Swapping residues in a minibinder against a TnsA endonuclease domain protein

Our target was a TnsA endonuclease N-terminal domain-containing protein from Paraburkholderia.

Target sequence: MLSDLKYHYLVALEFSEQVVDIREQFPLLPLAPVQDIALLRGIRYPLYAGTTVPIVMTTDFVVTVKADEGSVREYARTVKYADGLAPGNRLSRTLEKFELEKAFWAQRNVDWKLVTETSMSVVMASNLIGLRGCAEIVQELPETDKKA

Starting binder: QITIMSLIMILMLLPVSPSLVKVYRLIEAKGKDSLSLEEFKEILSQAMSKEELEEISEELVELYEQFEEEEEEEEQ

Here is the predicted structure of the unmutated complex.
């Protein structure tokens, strides 16, 4: 089920002229490299409850964008409400899972970032250009027709 | 100073991949609800090399200032 935040982010991506492809719920395969990362870092790899069967983790979005000089670039993005990052007993486990995601993508030279309702503008700008111009460009992404 | 939640969001935005769990444990050990930029840099220096920290230094400052400004706006 697509959360409101995931839907909002998806809509923003679809209105961006530089986005040429969006893949949702991308599986982190092959499994062994992710399990190796978990072992190396002392993280328990996620299992189906009460079993030894590993869960195939997913990344919410893999986005392909136009880069400079006609090339393309891929980004990986996971979406979570900021409240899901509140300090507490569950946060440590959440960060463990994000660490596995980030490391999976880092091995593939793909930039992974977390998107929240408070960081969406920063992440959108990071997809397109450096942070210094972020607010101006991100404000225009949903309204790219204005520049036509 | 900015809240722990904002610090975690910054960690997720950094291009170099420090151990998120290690950094969070160091943040928790401070026992504070918020940290200054200097405190946050000190923690990061324990989780990543000097070279890695230098690589992200400009982005780290920019992100910290952005989140600090956003938190100040929310208080009003």
């Amino acid at each position: 089920m697509l959360s409101d935040l995931k839907y909002h982010y998806l809509v923003a991506l679809e209105f961006s002229e530089q986005v040429v492809d969006i893949r949702e719920q991308f599986p982190l395969l092959p499994l062994a490299p992710v399990q190796d990362i978990a072992l190396l870092r002392g993280i328990r790899y996620p299992l189906y409850a009460g079993t030894t069967v590993p869960i195939v983790m997913t990344t919410d979005f893999v986005v392909t964008v136009k880069a400079d000089e006609g090339s393309v670039r891929e980004y990986a993005r996971t979406v979570k409400y900021a409240d899901g990052l509140a300090p507490g007993n569950r946060l440590s486990r959440t960060l463990e899972k994000f660490e596995l995601e980030k490391a999976f993508w880092a091995q593939r030279n793909v930039d992974w970032k977390l998107v929240t309702e408070t960081s969406m503008s920063v992440v959108m700008a990071s997809n397109l250009i450096g942070l210094r111009g972020c607010a101006e460009i991100v404000q225009e992404l949903p309204e790219t027709d204005k520049k036509a | 100073q900015i809240t722990i939640m904002s610090l975690i969001m910054i960690l997720m935005l950094l291009p170099v991949s420090p151990s998120l769990v290690k950094v969070y444990r160091l943040i928790e050990a401070k026992g504070k609800d918020s940290l200054s930029l200097e405190e946050f840099k000190e923690i990061l220096s324990q989780a990543m090399s000097k070279e890695e920290l230098e690589e992200i230094s400009e982005e780290l400052v920019e992100l910290y200032e952005q989140f600090e400004e956003e938190e100040e706006e929310e208080e009003q």

All structures and binding outcomes here were computed, and none was checked by experiment.

Design 1. We began with two swaps in the binder, leucine 11 to isoleucine and tyrosine 24 to arginine. Leu11 had only grazed the target's Lys102, while Tyr24, in the second helix, lay against its Leu91, Ser92 and Leu95. Where these swaps were made, predicted affinity fell steeply, and the starting binder remained the current lead. No reliable bound arrangement emerged. A charged arginine may have suited those leucines less than a ring did, though either swap could have been responsible.

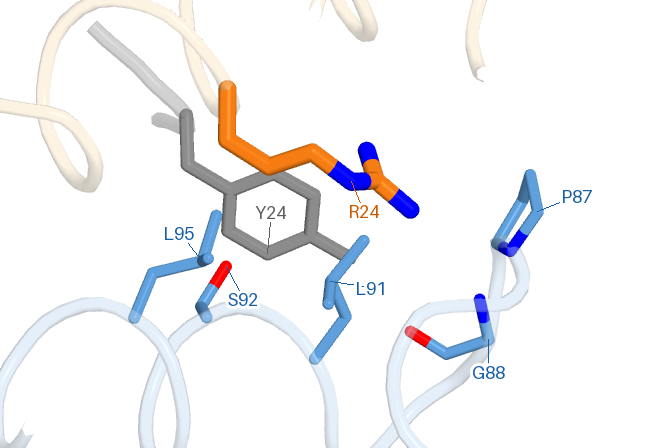
Tyrosine 24 to arginine near the target's Leu91, Ser92 and Leu95, with the old side chain gray, the new one orange and target residues blue. Only one of the repeated predictions is pictured each time, with dashes for its possible hydrogen bonds; some don't hold up in repeat predictions, and the text doesn't count them.

Design 2. Next came methionine 9 to phenylalanine and leucine 13 to phenylalanine, both in the first helix. Met9 had rested on the target's Leu85 and Thr116, and Leu13 on its Lys113, with a backbone hydrogen bond there too. For this binder, predicted association was strongly disfavored relative to the current lead. It could not be placed with confidence, perhaps because one or both rigid rings crowded the target.

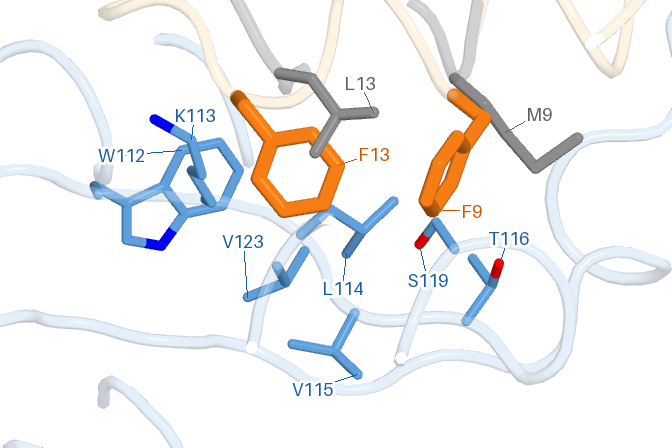
Methionine 9 and leucine 13 to phenylalanine, laid onto the earlier pose beside the target's Lys113, Leu114 and Thr116.

Design 3. Here the only swap was glutamate 58 to proline, at a position in the fourth helix with no lasting target contact. It was predicted to be highly unfavorable for binding, and the binder's placement became uncertain. Proline lacks the backbone NH that a helix uses for hydrogen bonding, so it probably disturbed the binder's own fold.

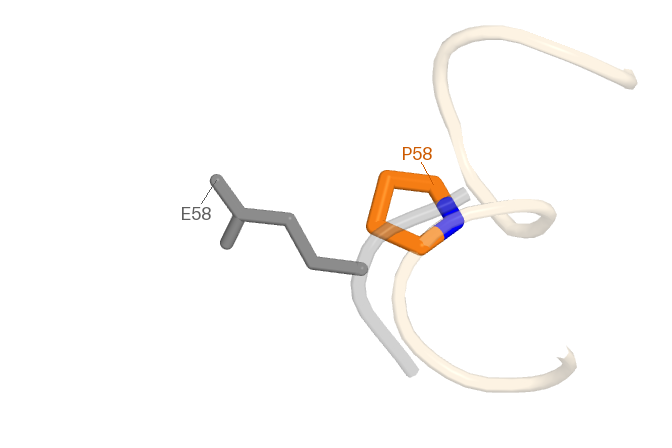
Glutamate 58 to proline, laid onto the earlier pose, with no target residue near enough to draw.

Design 4. We returned to the first helix with isoleucine 4 to proline and leucine 11 to valine. Ile4 had leaned on the target's Pro87, and Leu11 had brushed its Lys102. Modelled binding after these swaps was much worse than that of the current lead. With no dependable complex to inspect, we could only suspect a lost nonpolar contact or a less stable helix.

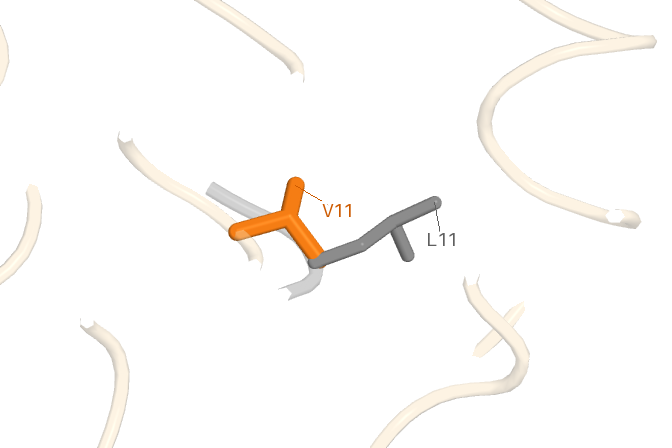
Leucine 11 to valine, with no target residue close enough to show.

Design 5. This design combined leucine 11 to phenylalanine with serine 19 to threonine. Leu11 had been at the fringe of the target's Lys102, and Ser19, in the loop before the second helix, had hydrogen-bonded to its Glu99. Given these swaps, predicted binding dropped, and no trustworthy complex formed. Threonine kept the hydroxyl, so added bulk at either position was a possible cause.

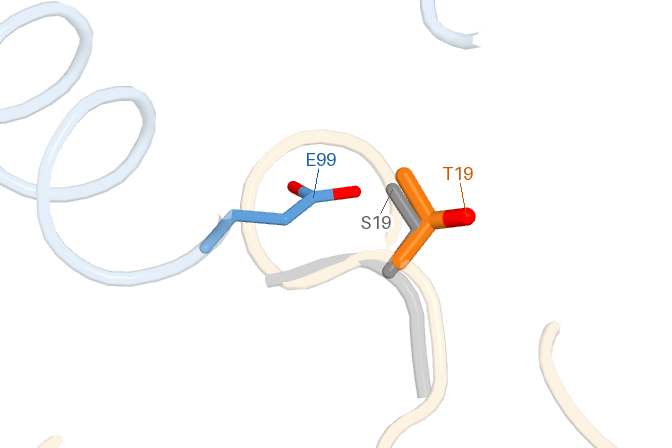
Serine 19 to threonine beside the target's Glu99.

Design 6. The swaps were serine 17 to aspartate, leucine 20 to isoleucine and glutamate 70 to proline. Ser17 had met the target's Lys102, Leu20 had lain on its Phe98 and Glu99 with a backbone hydrogen bond to the latter, and Glu70 had skimmed its Thr118. Expected affinity was roughly preserved, and the current lead stayed. Asp17 still met Lys102, Ile20 kept the old contacts and added the target's Leu95, and Pro70 had no steady partner. Small gains and losses may have cancelled.

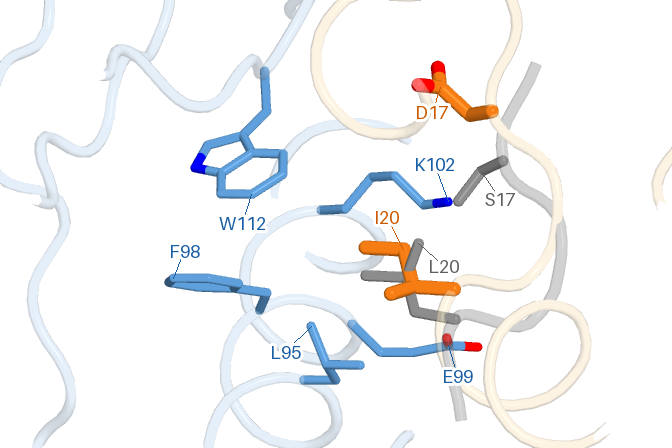
Leucine 20 to isoleucine and serine 17 to aspartate, with the target's Leu95, Phe98, Glu99 and Lys102.

Design 7. Now we had methionine 9 to glutamine alone, where methionine had sat against the target's Leu85 and Thr116. For the binder carrying it, predicted association was strongly favored, and this became the current lead. Gln9 kept those contacts and added a hydrogen bond to Thr116. Glutamine has about the reach of methionine but ends in an amide, which likely suited a spot where a leucine adjoined a hydroxyl-bearing threonine.

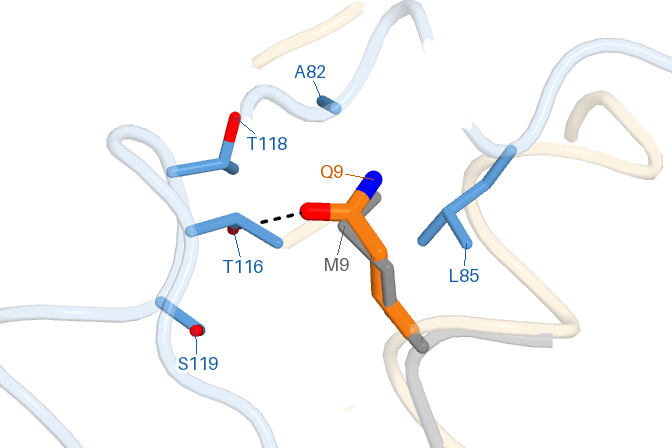
Methionine 9 to glutamine among the target's Leu85, Thr116 and Thr118.

Design 8. With Gln9 carried forward, we saw methionine 12 to glycine, glutamate 58 to proline and valine 61 to threonine. Met12 had nestled among the target's Phe98, Trp112 and Leu114, while the other two, in the fourth helix, had no regular partners on the target. The combination was computed to be very unfavorable for binding, and gave no convincing complex. Pro58 had done similar damage alone, so this told us little about its companions.

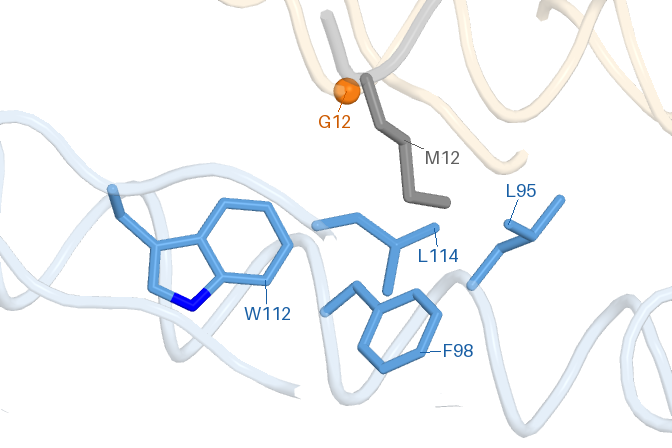
Methionine 12 to glycine beside the target's Phe98, Trp112 and Leu114.

Design 9. Here methionine 12 to glycine was paired with leucine 13 to arginine. Met12 had contacted the target's Phe98, Trp112 and Leu114, and Leu13 had lightly touched its Lys113, Leu114, Ser119, Val122 and Val123. Predicted binding afterward was far worse than that of the current lead, with no reliable placement. A positive charge beside a lysine and several nonpolar side chains was a plausible problem, but the swaps were not separated.

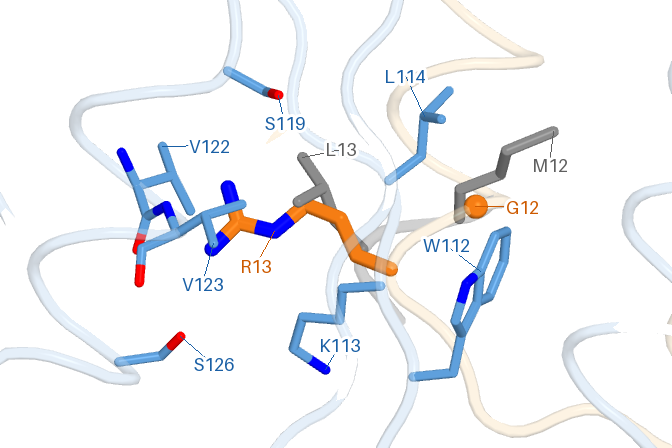
Methionine 12 to glycine and leucine 13 to arginine, laid onto the earlier pose near the target's Trp112, Lys113, Leu114 and Val122.

Design 10. Then leucine 13 to arginine came with proline 18 to valine. Leu13 had made those same light contacts, and Pro18, in the loop, had none that lasted. Given this pair, modelled binding declined. Arg13 only grazed the target's Lys113 and Ser119, and Val18 found no partner. The binder's Ser17 left the target's Lys102, while its Val16 backbone bonded to that lysine and its Met5 reached the target's Ala86. Those gains apparently did not make up for a poorer fit elsewhere, possibly at position 13.

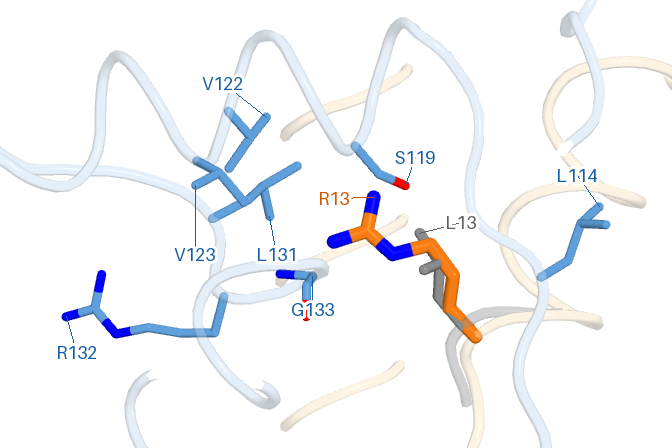
Leucine 13 to arginine near the target's Leu114, Ser119, Val122 and Val123.

Design 11. This design carried methionine 5 to proline, valine 16 to alanine and leucine 20 to isoleucine. Met5 had touched the target's Ala82 and Leu85, Val16 nothing consistently, and Leu20 the target's Phe98 and Glu99. Where these swaps were made, predicted affinity climbed, and all three passed into the current lead. Pro5 kept Leu85, Ala16 stayed free, and Ile20 added the target's Leu95 while retaining its backbone bond to Glu99. The binder's Ile8 gained the target's Leu91, though Ser17 lost the target's Lys102. Snugger nonpolar packing may have helped, and proline is generally easier to accommodate near a helix's start, but no swap could take sole credit.

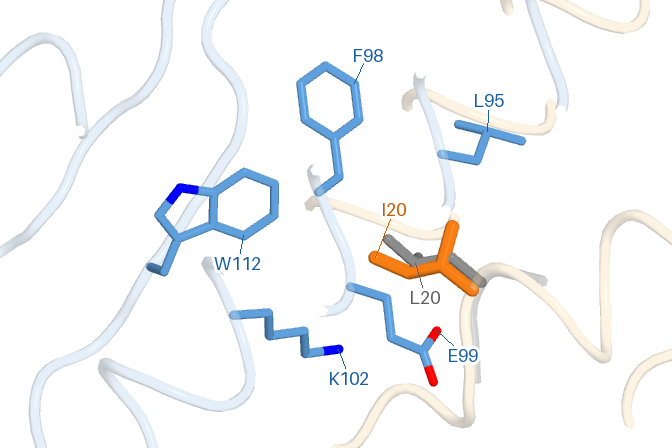
Leucine 20 to isoleucine among the target's Leu95, Phe98, Glu99 and Trp112.

Design 12. We then saw leucine 13 to arginine by itself. In the current lead, the Leu13 backbone had hydrogen-bonded to the target's Lys113. For this binder, computed association was heavily disfavored. Arg13 held no steady contact, Ile20 lost the target's Phe98, and the binder's Phe67 and Glu70 came away from the target's Thr118. Here arginine alone was responsible, perhaps because repulsion from Lys113 or its greater length unseated the helix.

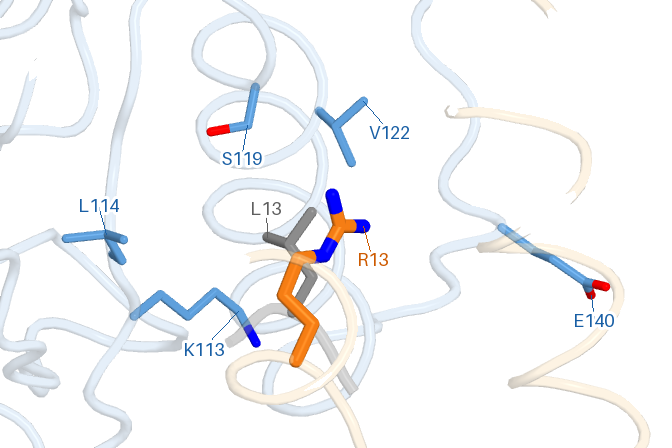
Leucine 13 to arginine near the target's Lys113, Leu114 and Ser119.

Design 13. Next were glutamine 9 to alanine, phenylalanine 67 to alanine and glutamate 74 to tyrosine. Gln9 had contacted the target's Leu85 and hydrogen-bonded to its Thr116. In the fourth helix, Phe67 had rested on the target's Thr118, which Glu74 just brushed. The set was predicted to be sharply unfavorable for binding. Ala9 scarcely reached Thr116, the other new residues made no lasting contact, and the binder's Val21 lost its packing against the target's Glu99. Shortening two contacting side chains probably removed too much support.

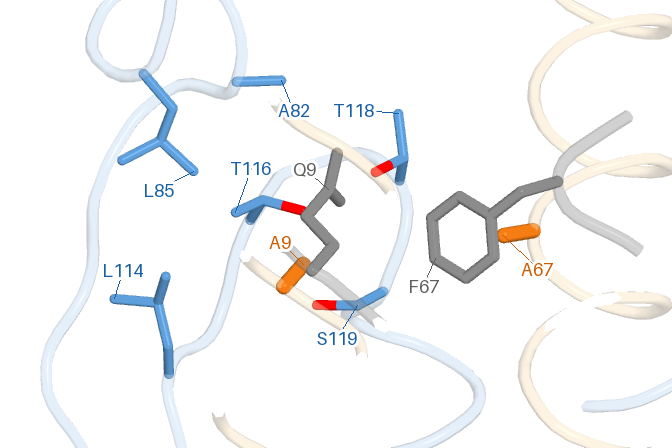
Glutamine 9 and phenylalanine 67 to alanine, with the target's Leu85, Thr116 and Thr118.

Design 14. The swap was valine 23 to threonine, at a second-helix position that did not regularly meet the target. Predicted binding was about on par with that of the current lead, which we kept. Thr23 also stayed clear. The binder's Gln9 gained a hydrogen bond to the target's Thr118, while Phe67 and Glu70 lost touch with it. A side chain of similar shape, away from the interface, evidently mattered little.

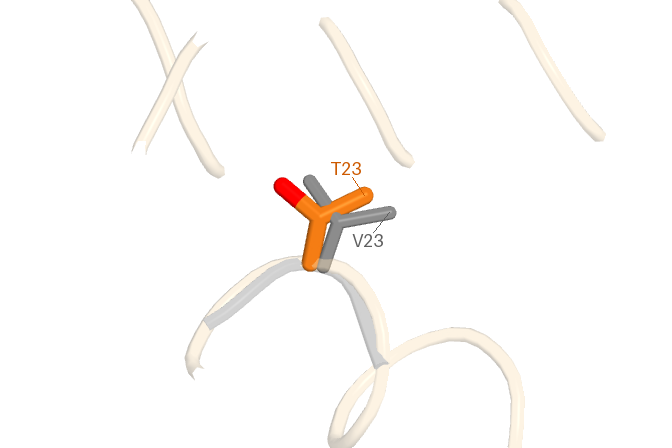
Valine 23 to threonine, with no target residue within drawing range.

Design 15. Here we had glutamine 9 to histidine, phenylalanine 67 to glycine and glutamate 74 to aspartate. Gln9 had engaged the target's Leu85 and Thr116, Phe67 its Thr118, and Glu74 the edge of that same threonine. Given these swaps, expected binding dropped steeply, and the binder found no dependable position. Histidine may not have reproduced glutamine's geometry, and glycine both removed a contacting ring and could have loosened the fourth helix.

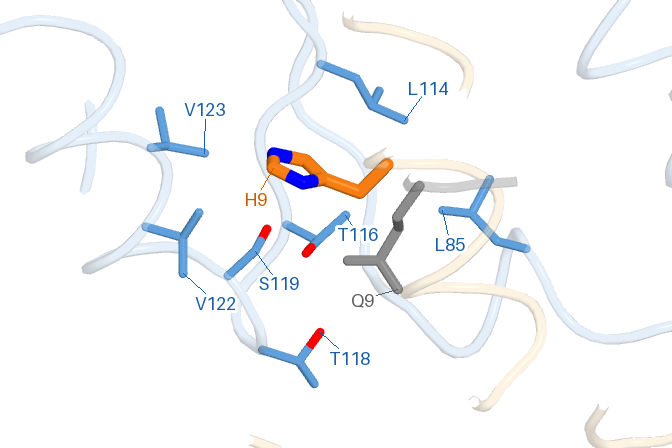
Glutamine 9 to histidine near the target's Leu85, Thr116 and Thr118.

Design 16. Now came glutamine 9 to serine alone, replacing the side chain that lay on the target's Leu85 and bonded to its Thr116. With this swap, predicted affinity fell. Ser9 only grazed those residues and made no hydrogen bond. The binder's Val21 gained the target's Leu95, and Glu70 lost the target's Thr118. Polarity alone seemed insufficient, since serine was probably too short to reach its partner.

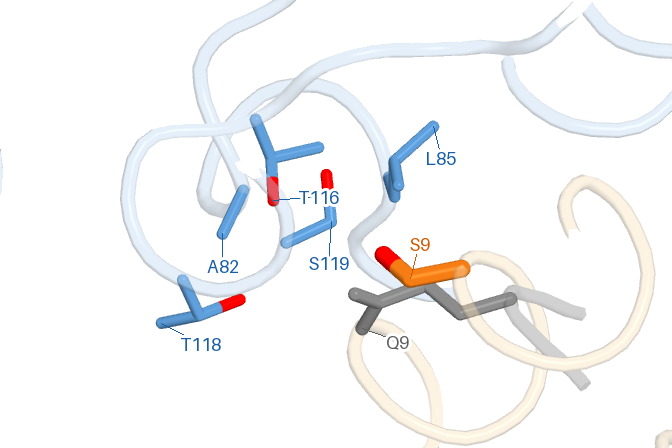
Glutamine 9 to serine beside the target's Leu85 and Thr116.

Design 17. This design joined methionine 12 to glycine with tyrosine 24 to histidine. Met12 had sat among the target's Phe98, Trp112 and Leu114, and Tyr24 against its Leu91, Ser92 and Leu95. For the binder carrying both, modelled association was favored, making it the current lead. Gly12 formed a backbone-to-backbone hydrogen bond with Leu114, and His24 kept the two leucines. The binder's Ile20 traded Phe98 for Trp112, and the backbones of its Leu14 and Pro15 bonded to the target's Lys102. Removing the side chain may have let the binder approach the target's strand more closely, though His24 could have contributed. The earlier glycine designs had also carried Pro58 or Arg13, each damaging alone.

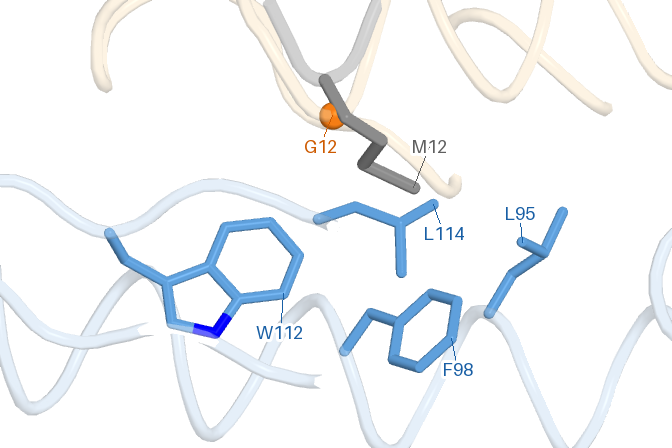
Methionine 12 to glycine beside the target's Phe98, Trp112 and Leu114.

Design 18. The swaps were leucine 13 to arginine, histidine 24 to tyrosine and glutamate 42 to aspartate. Leu13 had touched the target's Lys113 and Ser119, with a backbone bond to the lysine. His24 had lain on the target's Leu91 and Leu95, and Glu42, in the third helix, had no steady contact. Together they were predicted to be strongly unfavorable for binding, leaving no credible complex. Arg13 was the likeliest cause, so this did not settle tyrosine against histidine.

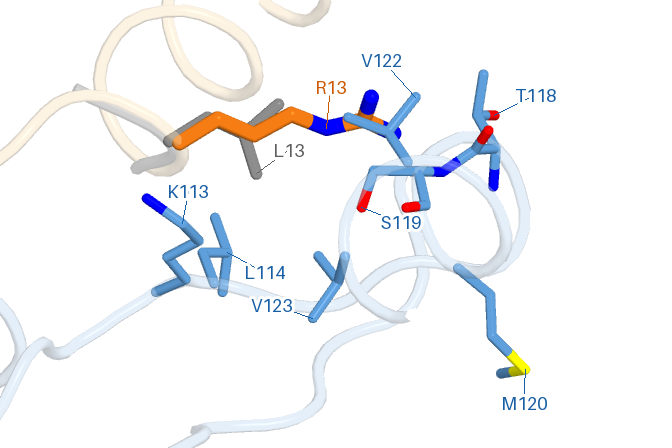
Leucine 13 to arginine, laid onto the earlier pose near the target's Lys113, Ser119 and Val122.

Design 19. Here the swap was glutamate 74 to aspartate, where glutamate had barely reached the target's Thr118. Computed binding afterward was about level with that of the current lead, which stayed in place. The shorter Asp74 made no lasting contact, suggesting that the light touch had contributed little.

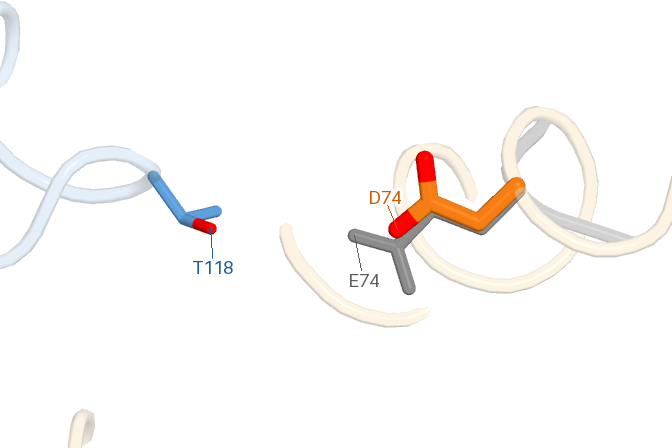
Glutamate 74 to aspartate near the target's Thr118.

The best binder overall was design 17, predicted to bind far better than the start, with a confidently modelled interface. It carried Pro5, Gln9, Gly12, Ala16, Ile20 and His24.

Final binder: QITIPSLIQILGLLPASPSIVKVHRLIEAKGKDSLSLEEFKEILSQAMSKEELEEISEELVELYEQFEEEEEEEEQ

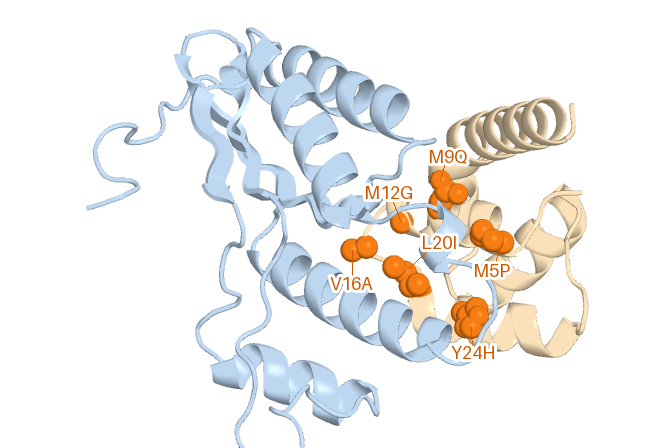
The whole final complex, with the target pale blue, the binder pale orange and the side chains that differ from the start as orange spheres.

So what did this target want? The predictions favored nonpolar side chains against its Leu85, Pro87, Leu91, Leu95 and Trp112, supplied by the binder's Ile4, Pro5, Ile8, Ile20 and Val21, with a ring at position 24 against Leu91 and Leu95. At position 9 they favored glutamine, long enough to lie on the target's Leu85 and able to hydrogen-bond to its Thr116. That was the only gain traced to a single swap.

They also favored a close backbone fit. The binder's Gly12, which arrived together with His24, and its Leu13 bonded to the target's strand at Leu114 and Lys113. Its Leu14 and Pro15 bonded to the target's Lys102, and the Ser19 hydroxyl position and the backbones of Ile20 and Val21 engaged the target's Glu99. The binder's Phe67 and Glu70 added contact with the target's Thr118, although design 14 lost this at little predicted cost.

The clearest things to avoid, by these predictions, were arginine at binder position 13, a short side chain at position 9 and proline at position 58, even though that last position made no steady contact with the target. Rings at position 9, arginine at 24 and replacements for Leu11 also fared poorly, but only in combinations, so the case against them was weaker.